Fitting a nanobody to a DUF4232 protein from Streptomyces

The chemical problem at this site was one of mixed character. The target, a Streptomyces protein containing a DUF4232 domain, presented strands with hydrophobic side chains and exposed backbone, bordered by loops bearing both charges. A nanobody had to cover the greasy parts while satisfying the polar groups beside them. All structures and outcomes here are model predictions, and experiments might show something different.

The target sequence: MFRFEVYAHAPNDHVVIKAVNTSSTRSCLVYNHPLIRFGGAKDPLPLLKGSNVMGGDVETVRPKGAVWASIPTATAAQKGSGKKTYATVEFSGSDLNGAPKGPPQRVDFRNAPVAVGASQVTYWQSTLNRAESYTKPKG

The starting nanobody, numbered sequentially rather than by an antibody scheme: QVQLVESGGGLVQPGGSLRLSCAASRSLSDFSLVGWYRQAPGKERESVASHLSSGRINYADSVKGRFTISRDNAKNTVYLQMNSLKPEDTAVYYCTTADRRTDFLSWGQGTQVTVSS

Predicted structure:
Amino acid sequence: MFRFEVYAHAPNDHVVIKAVNTSSTRSCLVYNHPLIRFGGAKDPLPLLKGSNVMGGDVETVRPKGAVWASIPTATAAQKGSGKKTYATVEFSGSDLNGAPKGPPQRVDFRNAPVAVGASQVTYWQSTLNRAESYTKPKG
Amino acid sequence: QVQLVESGGGLVQPGGSLRLSCAASRSLSDFSLVGWYRQAPGKERESVASHLSSGRINYADSVKGRFTISRDNAKNTVYLQMNSLKPEDTAVYYCTTADRRTDFLSWGQGTQVTVSS
């Protein structure tokens, strides 16, 4: 059982997706990358190539633990891309076909709209720092 | 529910080999992942090798090229061939499955592997 949280970072240079394992006793697997759609987007964001984790496309999440993914958004912010007021997030299944393993969860940003543009999302990462290392602008 | 029974552990000299087996009480097709975790004294349990239902196989970096996971679906059995063993491979090795529906992990009772002169 997981809860999704989505954070935009000022000055809108990346977005972080966090999935929290709410079980106090059971470890759980997550696969590949989050399937996330901003606004009414038809397709989820594509994978950011090169964001592989050690051990491939599967992460183990301990009880009360978390995994993170990140989306670079600095280009969208600089271009003034249209801001979105919500996203839907769901897990990818274990199969290579990318079939979602629902249900999708809606996250609303009405008070803090997000510019994403044509961007990509990382694989799930075991730490926040690792997820952000793929999407934070350099210095 | 699933019962997982490991075997094949023991004492071995550095550079030696062992083959671990895991008998599952259900068809391996029931799982999104079958694999092996290990826990050394004073350390957290860590993934060693996994075989996903998609056919993909993952290894920890520390065992790549030395360990091989395989499975026999007809016998509901998962194997771990461990070659070129090192003292740092000393641990209790657990057979592991993830339920296809829930993705929750299950473990067996473990089998001790000791690599020592």

At the outset, binder CDR3 paired its backbone with target S27 and L29, CDR2 lay against target Y31, V58 and D57, and framework residues Y37 and E44 met target T60 and R62. Each variant was built on the best design so far, which we will call the working design.

The binder with L33→Y, V34→A, R100→K and F104→E was predicted to fall far short of the working design. In CDR1, L33 had rested on target L29, while V34 made no steady contact. In CDR3, R100 had a backbone hydrogen bond to target K101, and F104 lay against target R26 and C28. No reliable pose emerged, and the blame could not be divided.

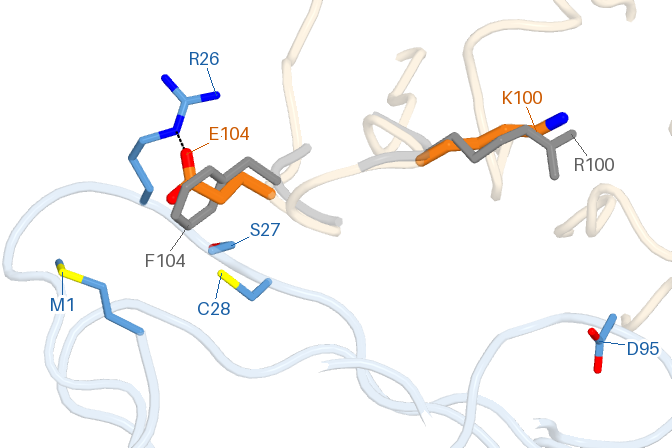
F104→E and R100→K near target R26, C28 and D95, with old side chains gray, new ones orange and target residues blue. Throughout, dashed lines are the polar contacts of just the one model drawn; the text follows the consensus of the predictions, so the two can differ.

With Y59→K, R101→K, F104→L and L105→S included, the binder was expected to do far worse. Binder Y59 and R101 had little contact to lose, but L105 had packed against target S27 and L29. The model found no convincing pose, perhaps because two neighboring hydrophobic side chains shrank together.

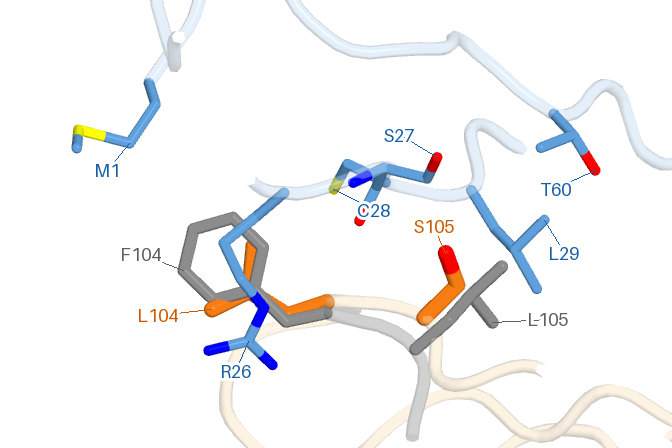
F104→L and L105→S beside target R26, S27, C28 and L29.

Judged against the working design, the F104→P variant's predicted hold was far looser. Proline removed the aromatic ring from target R26 and C28, and it constrained the backbone between two residues that hydrogen-bonded to the target's main chain. Either effect could explain why the pose became uncertain.

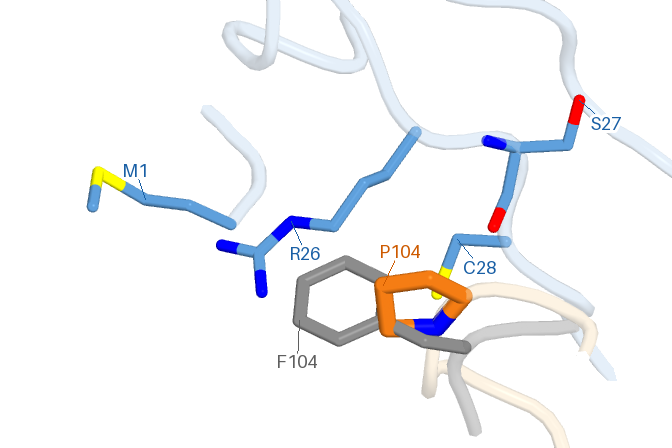
F104→P, laid onto the earlier pose, beside target R26, S27 and C28.

The binder carrying L33→Y, R100→K, D103→N and F104→Y underperformed badly in the prediction. D103 had bonded to the backbone of target L29, hydrogen-bonded to target Y31 and formed a salt bridge with target K101. Neutral asparagine could not keep that bridge, though it was only one suspect in a variant with no dependable pose.

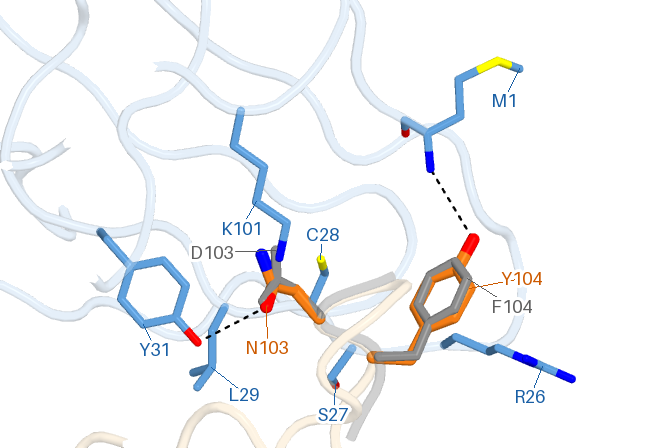
D103→N and F104→Y near target R26, C28, Y31 and K101.

When L33→D, L52→I, S53→A and L105→W went in, modelled binding dropped sharply. In CDR2, L52 had covered target Y31 and V58, and S53 had hydrogen-bonded to target S94. No pose could be trusted. Plausible costs included the lost hydroxyl, a charge beside target L29 and crowding by tryptophan.

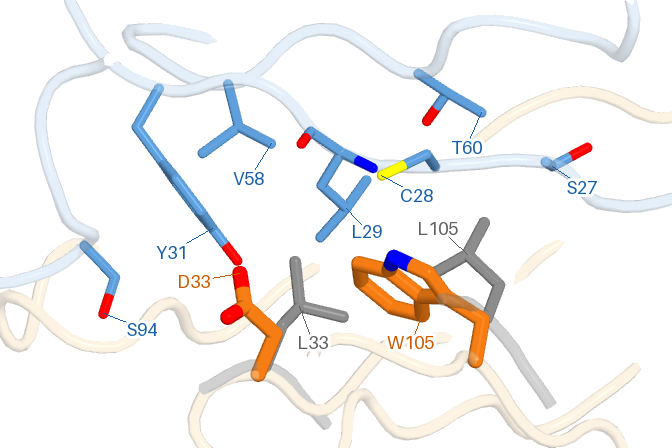
L105→W and L33→D, laid onto the earlier pose, near target S27, L29 and V58.

The R56→V variant's computed grip was looser than the working design's. This CDR2 arginine had lain against target D57 and formed a salt bridge with it. Valine, short and nonpolar, presumably could neither reach nor bond to that carboxylate, and the pose was left unresolved.

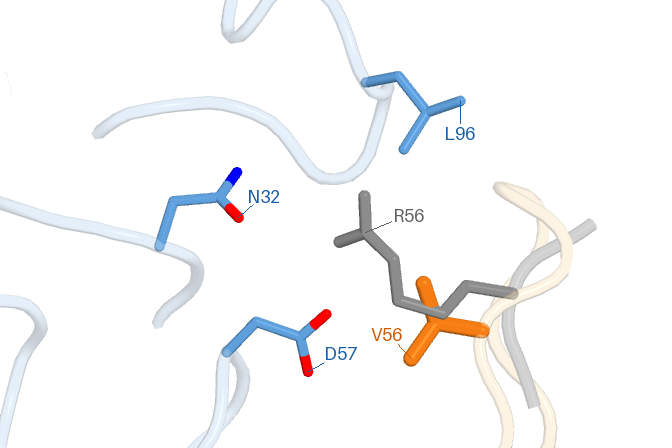
R56→V near target D57 and L96.

The binder with D103→V was predicted to trail far behind, and it had no credible pose. Valine could offer neither the salt bridge to target K101 nor the side-chain hydrogen bond to target Y31, which suggested that these polar links helped anchor CDR3.

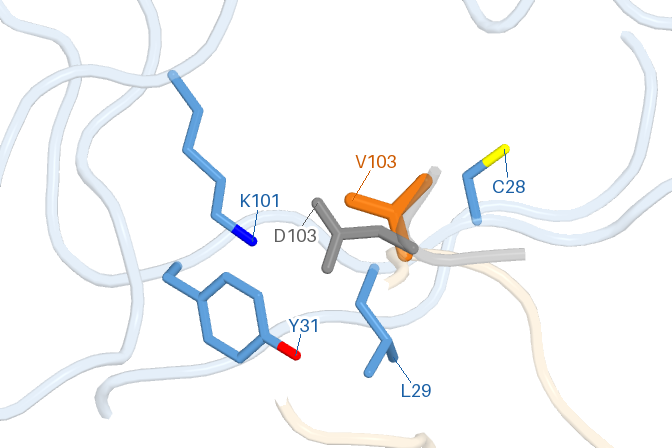
D103→V beside target L29, Y31 and K101.

With L33→M and D103→E in place, the binder was expected to outbind the working design. Methionine still rested on target L29. Glutamate kept the aspartate's interactions, and its longer chain also packed against target K101. Both substitutions were carried forward.

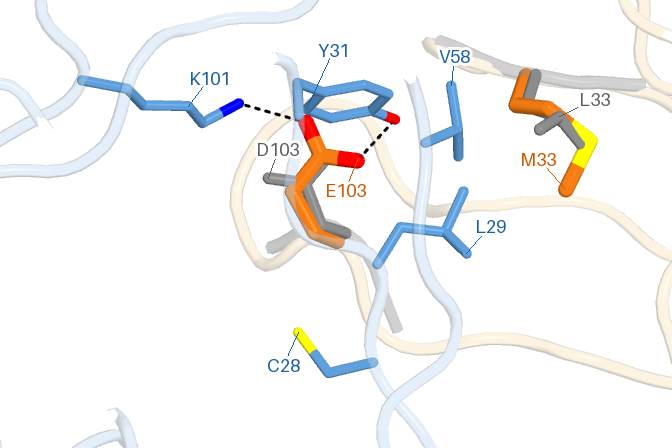
D103→E and L33→M near target L29, Y31 and K101.

Against this new working design, the E103→D variant's predicted hold was neither firmer nor looser. Aspartate kept the salt bridge and hydrogen bonds but packed against target L29 instead of K101, and binder L52 lost touch with target Y31. Either acid evidently served, so the previous gain probably owed more to the flexible M33. E103 stayed.

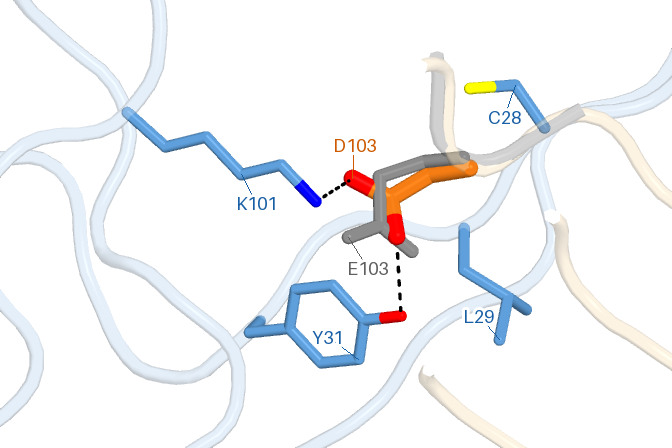
E103→D beside target L29, Y31 and K101.

The binder with F104→W matched the working design in predicted binding. The larger ring kept target R26 and C28 and spread onto M1, S23 and S27. The extra contact brought no evident benefit, so F104 remained.

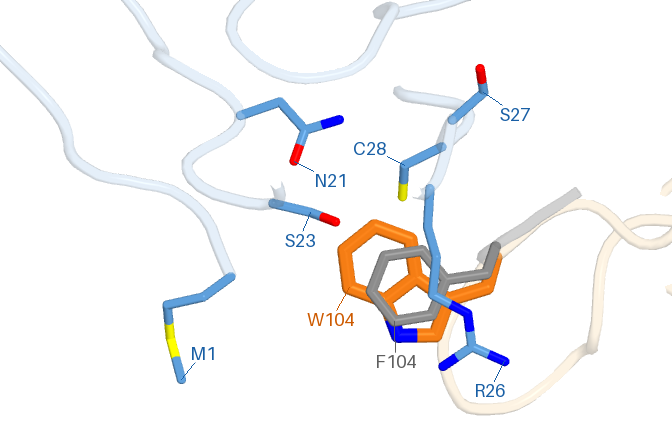
F104→W among target M1, S23, R26, S27 and C28.

Once N58→P was included, the binder was computed to beat the working design. By then this CDR2 asparagine only grazed target D57 and V58. Proline merely brushed target G55 and V58, and binder L52 lost its contact with target Y31. The contacts did not explain the gain, although proline may have stiffened CDR2. P58 was kept.

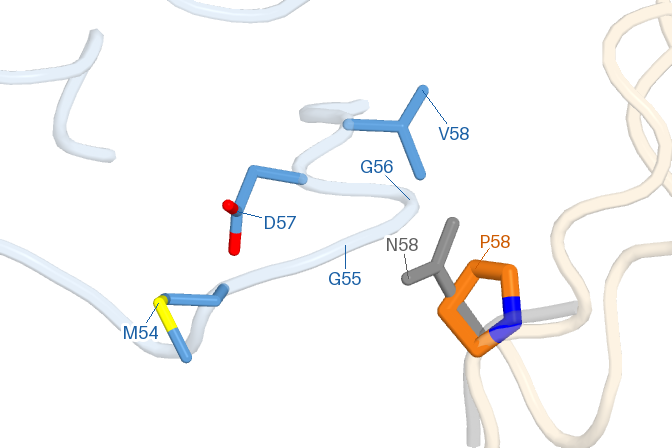
N58→P near target G55, D57 and V58.

With M33→Y, R100→K, E103→N and F104→Y, the variant's modelled hold was far looser. As before, this set of residues gave no reliable pose. It again removed the charge facing target K101 and put a bulky ring where the binder met target L29.

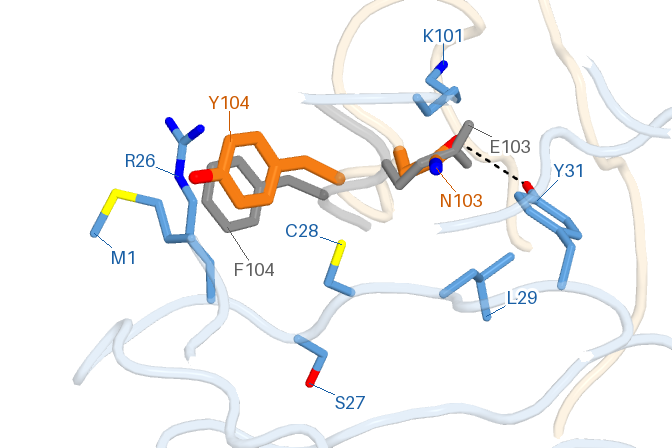
E103→N and F104→Y near target R26, C28, Y31 and K101.

The binder with S54→G and F104→Y was predicted to equal the working design. Glycine gave up serine's packing on target D95, while binder L52 regained target Y31. Tyrosine lay against target S23, R26 and C28 and hydrogen-bonded to the backbone of target M1. It thus seemed an unlikely cause of the earlier setbacks. Neither substitution was adopted here.

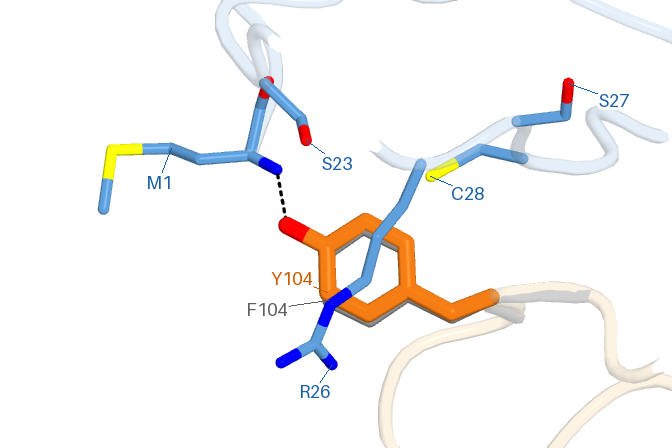
F104→Y among target M1, S23, R26 and C28.

With A98→R and F104→N included, the binder was expected to lag far behind. The small A98 in CDR3 had sat against target L29, where arginine might not fit, and asparagine removed the ring from target R26 and C28. With no convincing pose, the two effects could not be separated.

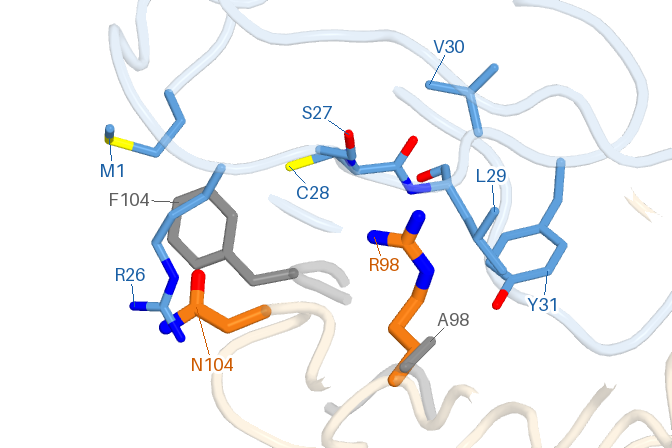
A98→R and F104→N, laid onto the earlier pose, near target R26, C28 and L29.

Judged against the working design, the variant with S54→G, R56→Y, R100→K and T102→Y had a firmer predicted hold. R56 had by then been packing only on target L96, whereas tyrosine covered both L96 and D57 and hydrogen-bonded to the latter. Y102 reached target M1, where threonine had only skimmed target C28. K100 preserved the backbone bond to target K101, and G54 made only glancing contact. Binder L52 gained target Y31 and L96, while binder S32 lost its hydrogen bond to Y31. The tyrosines were plausible contributors, but neither was tested alone. All four substitutions were carried forward.

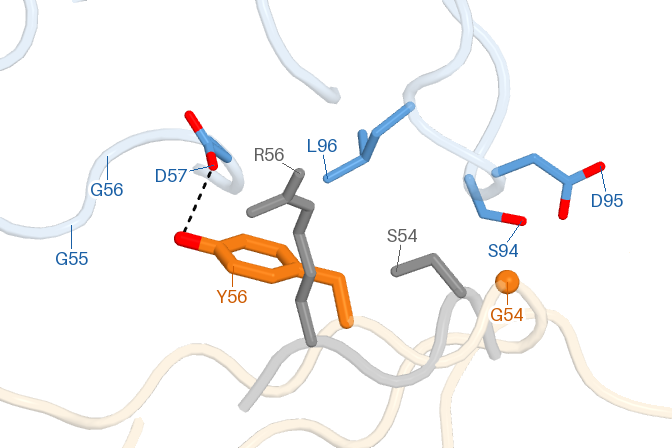
R56→Y and S54→G near target D57, S94, D95 and L96.

The binder with L52→Y, Y102→K, E103→R and L105→E fell far below the working design in the prediction, without a trustworthy pose. Residues 52 and 102 had packed against the target, R103 would bring a like charge toward target K101, and E105 would put a carboxylate by target L29. Any of these changes could have hurt.

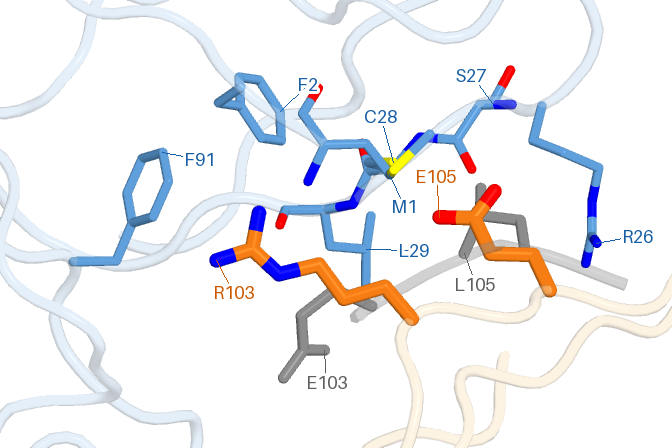
E103→R and L105→E, laid onto the earlier pose, near target R26, S27 and L29.

The best design overall therefore combined L33→M, S54→G, R56→Y, N58→P, R100→K, T102→Y and D103→E. It was predicted to bind far better than the start, with a confidently modelled interface.

Its sequence: QVQLVESGGGLVQPGGSLRLSCAASRSLSDFSMVGWYRQAPGKERESVASHLSGGYIPYADSVKGRFTISRDNAKNTVYLQMNSLKPEDTAVYYCTTADKRYEFLSWGQGTQVTVSS

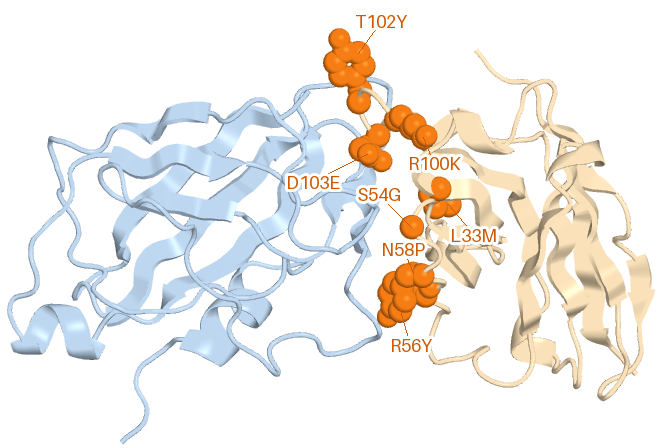
The final complex, with the target pale blue, the binder pale orange and side chains that differ from the start as orange spheres.

What did this target want? The predictions favored a CDR3 paired with the backbone of target S27 and L29, with an acid at binder position 103 for target Y31 and K101 and an aromatic ring at 104 over target R26 and C28. Around target L29 they favored nonpolar binder residues: M33, A98 and L105. In CDR2, the preferred design had L52 over target Y31 and V58, proline at 58, and a long side chain at 56 able to hydrogen-bond to target D57. It also kept the bonds from binder S53, Y37 and E44 to target S94, T60 and R62, and added Y102 against target M1.

The clearest things to avoid were valine at binder position 56 or 103 and proline at 104. Charges or bulky rings around target L29 also accompanied poor predictions, though only in combination with other substitutions.